# Nanobody substitutions against a putative endonuclease

The target is a putative endonuclease from Marinoscillum furvescens.

Target sequence: MKGGYVYIITNKNNTVLYTGVTSNLYARINQHRDGVNPGFTKRYNCKKLVYWEFLETITSAIHREKRLKKYTRLMKENLINQMNPEWDDLYDSIEEMQ

Starting nanobody (VHH), numbered sequentially like the target: QVQLVESGGGLVQAGGSLRLSCAASGYTGGIFAMGWFRQAPGKEREGVAAMGSVTGSTLYADSVKGRFTISRDKGKNTVYLQMDSLKPEDTATYYCAAFGRDSSGRFRFHWGQGTQVTVSS

The two are predicted to dock like this:
């Protein structure tokens, strides 16, 4: 299935949130966990996947990601809490998708 | 314990329709997403359709777009796949899948046992 994923990752202490978009969620989260990508997520050590959703096309996912990046912290927390109130790392569960 | 139970498979002529159902039970929290995968003998399993709980977004394989429709009952953990204009190439075992928090408290991807769809020419 082709499409896009919008996701939120955070640091160990849940103090820094990063919103991203990708066509391959498992591969992208592995890149974040390995710390190989330069930029914000490496700088703030964001490796814990706390939220994801999919959209029909990568274009739709890019538009959704742009909207989510404009959310306040509270709005992102509400989105996370709706489905993942314990803020568990979802990485192991998406690994099963491979 | 989590269970996904598929129904609605069978034998149908090309151009015909089938409606698959999948009922999920045993989740202790919300289900993030539900969907359908299929596998024909000698082929890789492929995603067919999925629906996300938060946005209601749907995702379809290119090969089924415009012919298949995924839907879900509000308040129920039941997802449907309406399959129209069926082709022999759609012959496969169809599996329901769901992602959610199970009775052990872990987020997991769970699979049904599958239902056979056979499309005759």
């Amino acid at each position: 299935m082709k499409g896009g994923y919008v996701y939120i990752i955070t640091n160990k202490n849940n103090t820094v949130l990063y919103t991203g978009v990708t066509s391959n969620l498992y591969a992208r989260i592995n890149q974040h966990r390995d710390g190989v990508n330069p930029g914000f997520t490496k700088r703030y050590n964001c490796k814990k996947l706390v939220y994801w959703e999919f959209l029909e096309t990568i274009t739709s996912a890019i538009h959704r990601e742009k909207r989510l990046k404009k959310y306040t912290r509270l709005m992102k927390e509400n989105l996370i809490n709706q489905m993942n109130p314990e803020w568990d790392d979802l990485y192991d569960s998406i690994e099963e998708m491979q | 314990q989590v269970q996904l139970v598929e129904s609605g498979g069978g034998l149908v002529q090309a151009g015909g329709s089938l409606r698959l159902s999948c009922a999920a039970s045993g989740y202790t929290g919300g289900i993030f997403a539900m969907g359908w995968f299929r596998q024909a003998p000698g082929k890789e399993r492929e995603g067919v359709a999925a629906m996300g709980s938060v946005t209601g977004s749907t995702l379809y394989a290119d090969s089924v777009k415009g012919r298949f429709t995924i839907s879900r009952d509000k308040g129920k953990n039941t997802v449907y796949l309406q399959m129209d204009s069926l082709k022999p190439e759609d012959t496969a075992t169809y599996y329901c899948a769901a992602f959610g928090r199970d009775s052990s408290g872990r987020f997991r991807f769970h699979w049904g046992q599958g239902t056979q769809v056979t499309v005759s020419s």

All structures and changes in binding described here are computed, not measured.

## L59Y

The binder's L59, in CDR2, packs against target M1, F54 and E56. Upon L59Y, the complex is predicted to form less readily. The tyrosine variant yields no reliable pose, so its contacts cannot be read, though the ring may be too bulky here. The starting design remains the incumbent.

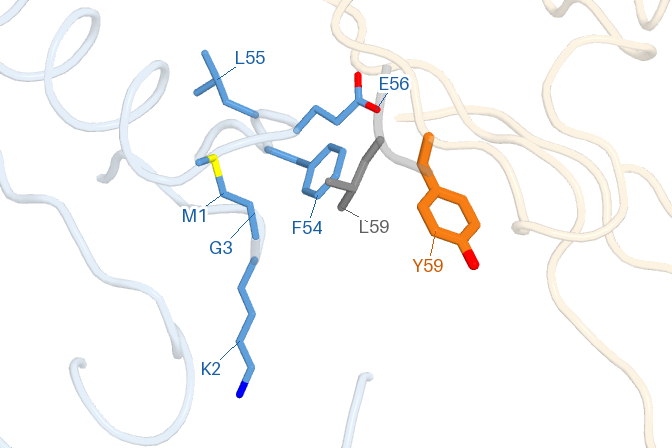
L59Y beside target M1, K2, G3, F54, L55 and E56, with the old side chain gray, the new one orange and target residues blue. Here and below, any dashes link polar atoms that lie close in one sampled model; a bond that most other predictions lack is treated as absent in the text.

## F109T

In CDR3, F109 rests on target M97 and makes a backbone hydrogen bond to E96. The call for F109T is that predicted binding stays about flat. Threonine gives up M97 but packs on target E96 and hydrogen-bonds to both that residue and the S93 backbone. Polar contacts may offset the lost ring. The incumbent keeps F109.

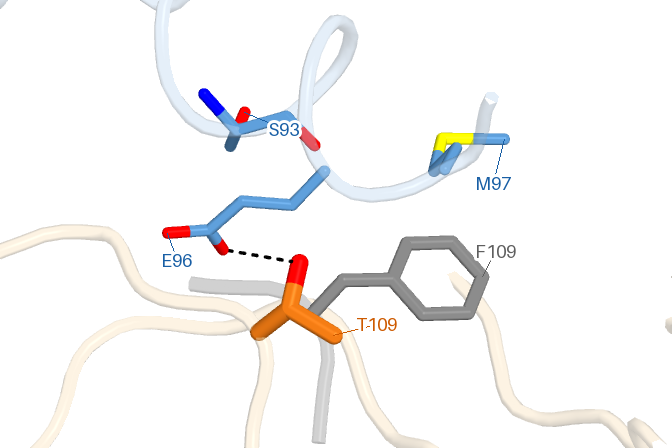
F109T with target S93, E96 and M97.

## F32W

F32, in CDR1, lies against target Y51 and M83. Next to the incumbent, the F32W variant is predicted to bind better. Tryptophan keeps those contacts, extends to target W52, N84 and L90, and hydrogen-bonds to the W52 backbone. Binder R101 also gains a hydrogen bond to target N84 and a salt bridge with D88. A larger ring system with a donor NH probably suits this mostly hydrophobic patch. The variant becomes the incumbent.

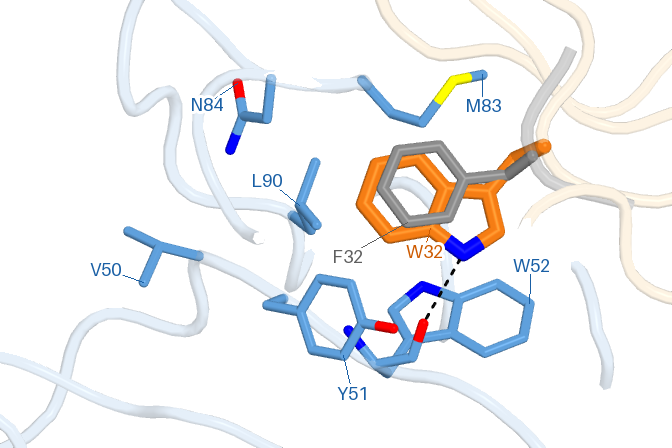
F32W among target V50, Y51, W52, M83, N84 and L90.

## L59V

This substitution shortens the CDR2 leucine that touches target M1, F54 and E56. Given L59V, the expected binding is diminished. Valine touches the same residues, so the contacts alone do not explain the loss. Together with the tyrosine result, it suggests a preference for leucine's size and shape. L59 stays.

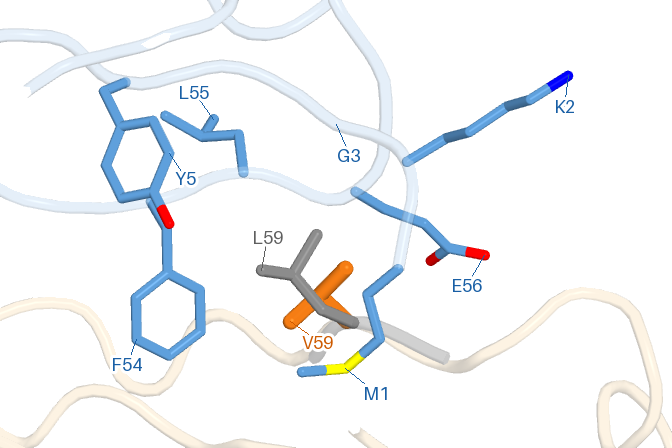
L59V with target M1, K2, G3, Y5, F54, L55 and E56.

## S57K

S57, in CDR2, sits against target F54 and hydrogen-bonds to its backbone. For the S57K variant, predicted affinity declines. Lysine finds no lasting contact, although binder V54 now packs on target M83. The long, charged chain probably cannot replace a short hydroxyl-bearing one so close to the target strand. The incumbent retains serine.

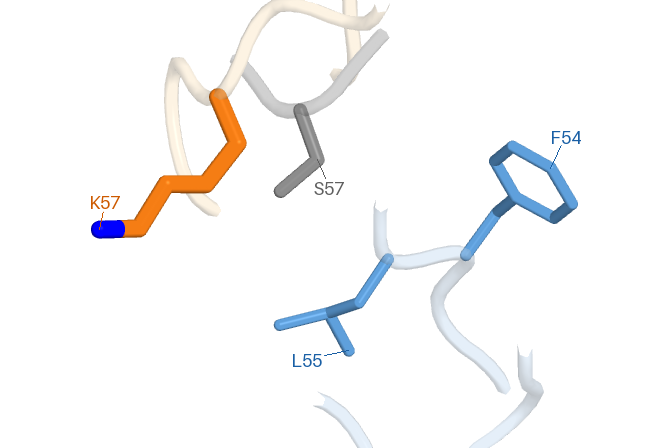
S57K beside target F54 and L55.

## V54L

The binder's V54, in CDR2, only grazes target Y51, L79, Q82 and M83. With V54L, modelled binding is about as strong as the incumbent's. Leucine settles against target Y51, Q82 and M83, while binder R108 loses its salt bridge with target E96. The extra packing may be worth little, or may be offset. It is not carried forward.

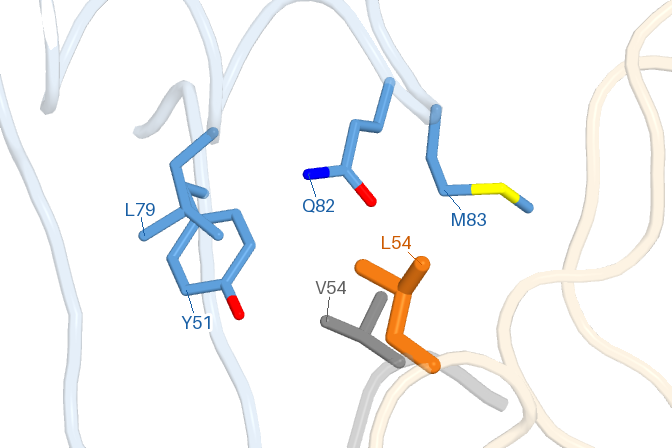
V54L with target Y51, L79, Q82 and M83.

## G52S

G52, in CDR2, makes only faint contact with target F54. Upon G52S, the complex is predicted to form about as readily. Serine packs on that ring, binder T58 hydrogen-bonds to target E56, and binder D62 meets target K2. However, binder A50 leaves the ring, and binder R101 loses its links to target N84 and D88. Gains and losses appear to cancel, and glycine stays.

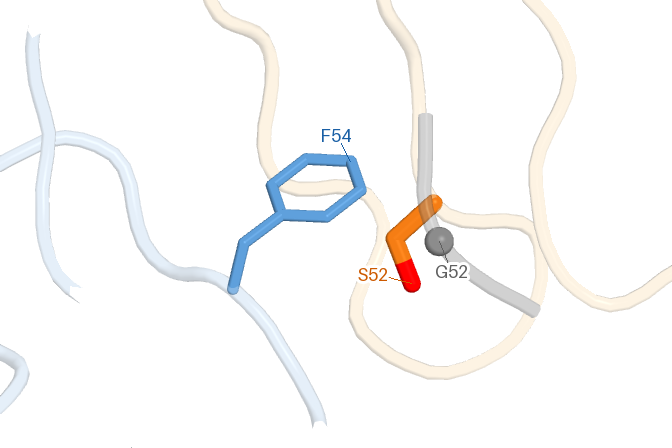
G52S next to target F54.

## W32A

The binder's W32 spans target Y51, W52, M83, N84 and L90 and hydrogen-bonds to the W52 backbone. For W32A, the call is that predicted binding goes down. Alanine reaches only M83. Binder F107 picks up target M83 too, while binder F109 stops packing on target E96. Like the comparison with phenylalanine, this suggests that tryptophan's breadth and hydrogen bond matter. W32 is retained.

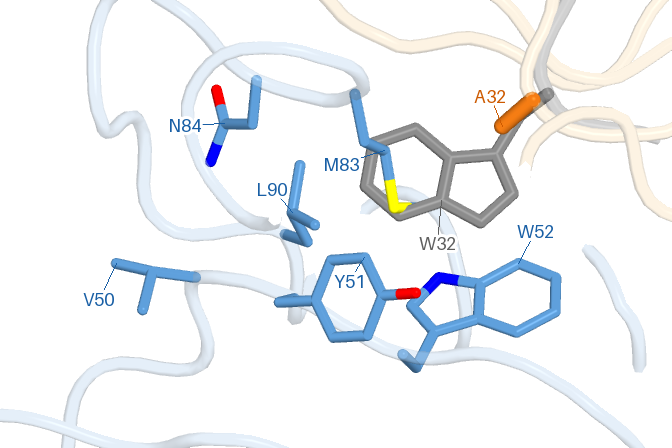
W32A among target V50, Y51, W52, M83, N84 and L90.

## V54F

Here an aromatic ring replaces the CDR2 valine that brushes target Y51, L79, Q82 and M83. Next to the incumbent, the V54F variant is predicted to bind about equally well. Like leucine, the new side chain packs on target Y51, Q82 and M83. This spot seems to accept larger hydrophobic groups without rewarding them. Valine stays.

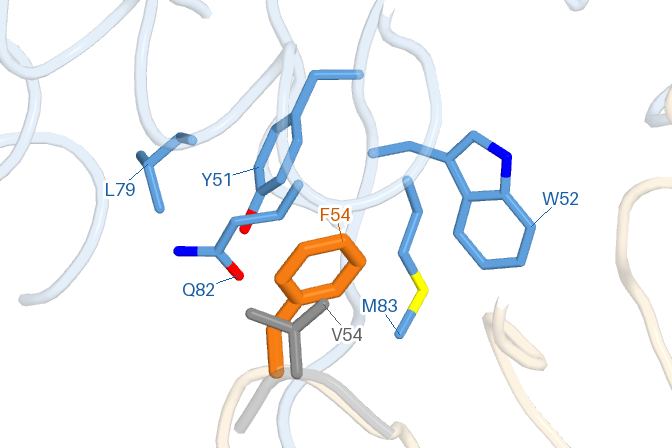
V54F with target Y51, W52, L79, Q82 and M83.

## F99I

F99, in CDR3, packs against target W52 and S93. Given F99I, the expected binding is greatly improved. Isoleucine keeps the same partners, but binder R45, in the framework, now hydrogen-bonds to the backbone of target M97 and Q98, and binder V54 packs on target M83. The smaller, branched side chain may let the surfaces seat more closely, though its own contacts do not explain so large a gain. This variant is the new incumbent.

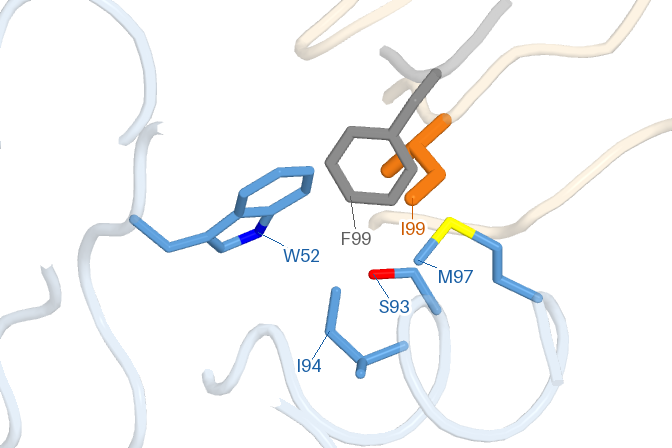
F99I with target W52, S93, I94 and M97.

## R108L

R108, in CDR3, lies along target E96 and forms a salt bridge with it. For the R108L variant, predicted affinity drops. Leucine merely skims target D92 and S93. Binder I99 gains contact with target M97, but binder R45 loses its hydrogen bonds to the M97 and Q98 backbone. An uncharged side chain is probably a poor match for this acidic stretch. R108 is kept.

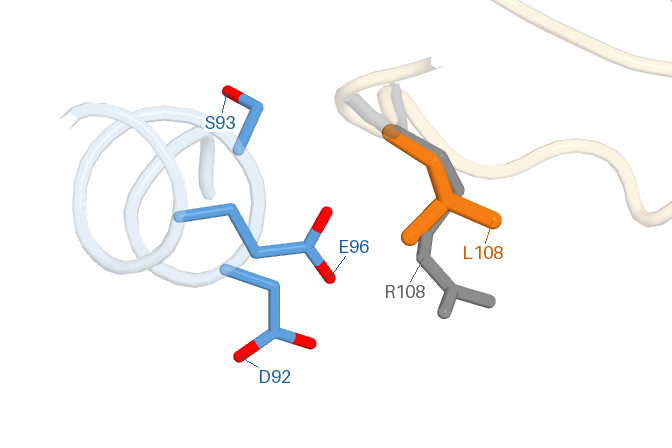
R108L beside target D92, S93 and E96.

## T58K

T58, in CDR2, hydrogen-bonds to target E56. With T58K, modelled binding is roughly as strong as the incumbent's. Lysine hardly reaches target F54 and E56 and forms no salt bridge, and binder R45 loses its bond to the target M97 backbone. The threonine's hydrogen bond thus appears dispensable, but the substitution is not adopted.

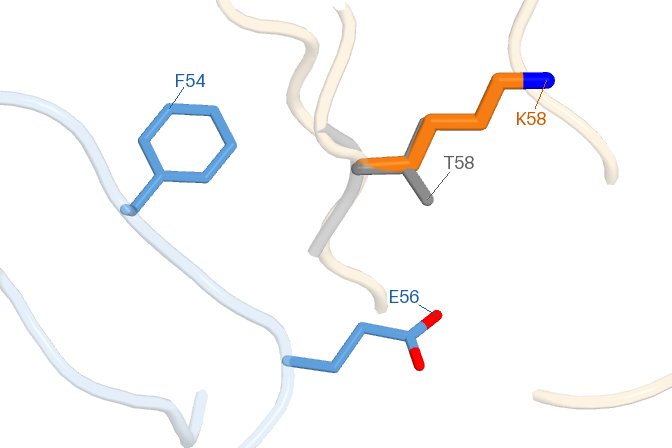
T58K with target F54 and E56.

## F107Y

F107, in CDR3, rests on target N84 and L90. Upon F107Y, the complex is predicted to form more readily. Tyrosine packs on target M83 and L90 and hydrogen-bonds to the M83 backbone, while binder D62, in the framework, gains a salt bridge with target K2. The hydroxyl probably adds a polar anchor while the ring preserves hydrophobic packing. The incumbent now includes Y107.

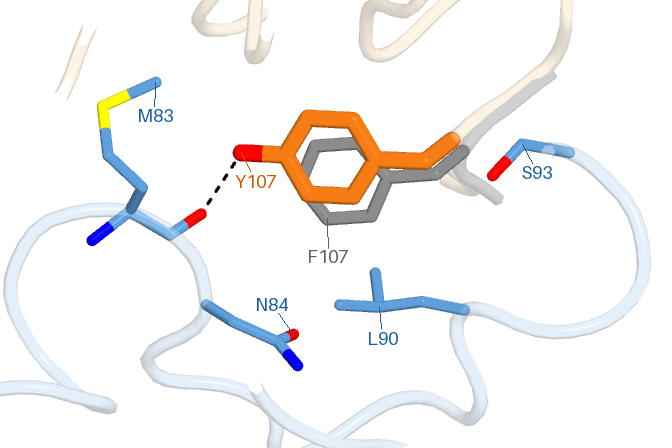
F107Y with target M83, N84, L90 and S93.

## I31Y

I31, in CDR1, has only slight contact with target M83. The call for I31Y is that predicted binding is down. Tyrosine is just as marginal against M83, so the contacts offer no explanation. An effect on the loop that holds binder W32 is one possibility. Isoleucine stays.

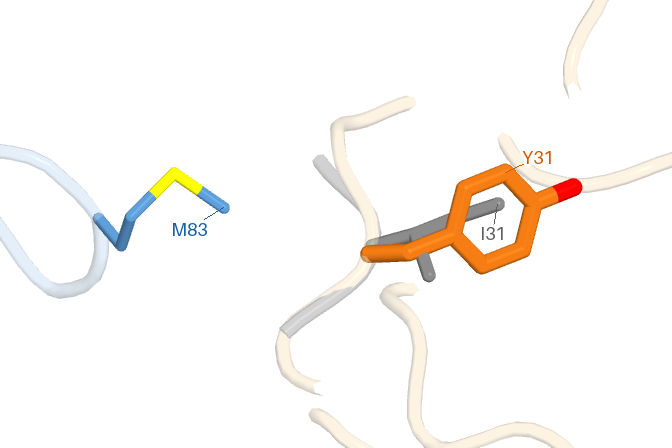
I31Y near target M83.

## L59R

Arginine replaces the CDR2 leucine that packs on target M1, F54 and E56. Next to the incumbent, the L59R variant is predicted to bind worse. It packs on target M1, Y5 and F54 and hydrogen-bonds to Y5 and the backbone of M1 and K2, while binder R101 meets target E86. These additions apparently fail to make up for leucine's nonpolar fit, which neither tyrosine nor valine seems to reproduce either. L59 remains.

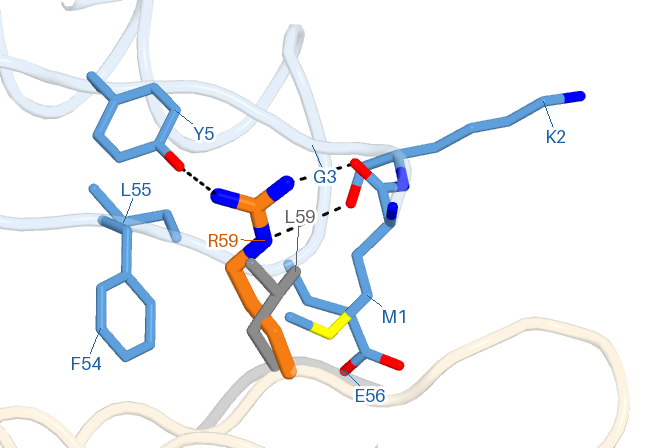
L59R with target M1, K2, G3, Y5, F54, L55 and E56.

## M51G

M51, in CDR2, scarcely touches target F54. Given M51G, the expected binding is essentially unaltered. Glycine is equally peripheral, and binder T55 gains contact with target E53. The methionine side chain seems to contribute little to the interface. The incumbent is unchanged.

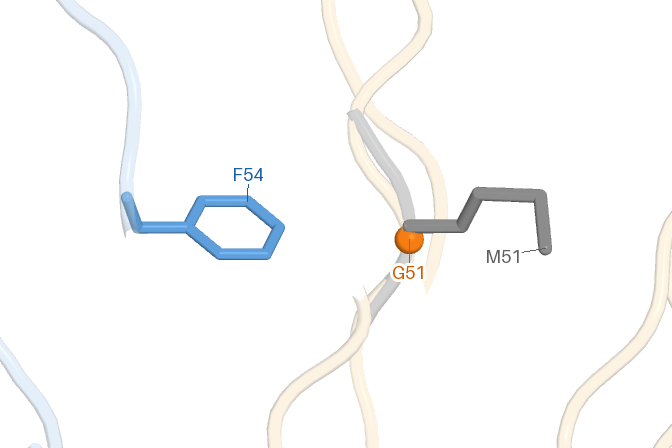
M51G near target F54.

## The final design

The best design carries F32W, F99I and F107Y. It is predicted to bind far better than the start, and its interface is modelled with confidence.

Final sequence: QVQLVESGGGLVQAGGSLRLSCAASGYTGGIWAMGWFRQAPGKEREGVAAMGSVTGSTLYADSVKGRFTISRDKGKNTVYLQMDSLKPEDTATYYCAAIGRDSSGRYRFHWGQGTQVTVSS

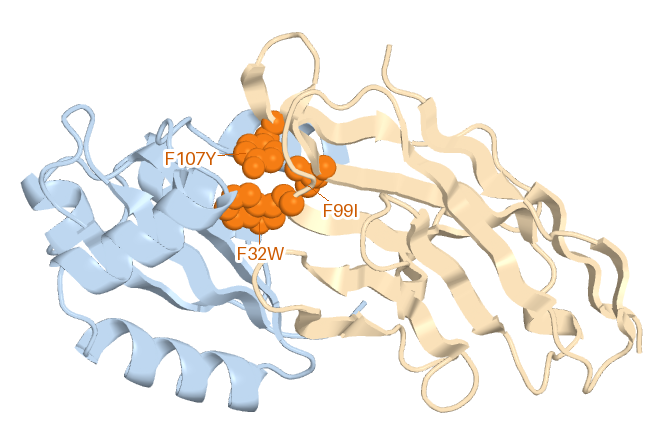
The final complex, with the target pale blue, the binder pale orange and the side chains that differ from the start as orange spheres.

## What the predictions favor

On the target patch formed by Y51, W52, M83, N84 and L90, the predictions favor aromatic side chains that also hydrogen-bond to the backbone: tryptophan at binder position 32 and tyrosine at 107. Against target W52 and S93, they strongly prefer isoleucine to phenylalanine at binder position 99.

Around target F54, they favor keeping a small polar serine at binder position 57 and leucine at 59, with binder A50 packing alongside.

The target's acidic residues pair with CDR3 arginines in the final model: binder R101 with D88, R106 with D92, and R108 with E96. Only R108 is tested by substitution, and the result supports keeping its charge. Binder D62 supplies the opposite charge for target K2.

Binder positions 51, 52, 54, 58 and 109 tolerate the substitutions tried without predicted benefit, so added contacts alone are a poor guide. The changes to avoid are tyrosine at 31, alanine at 32, lysine at 57, leucine at 108, and tyrosine, valine or arginine at 59.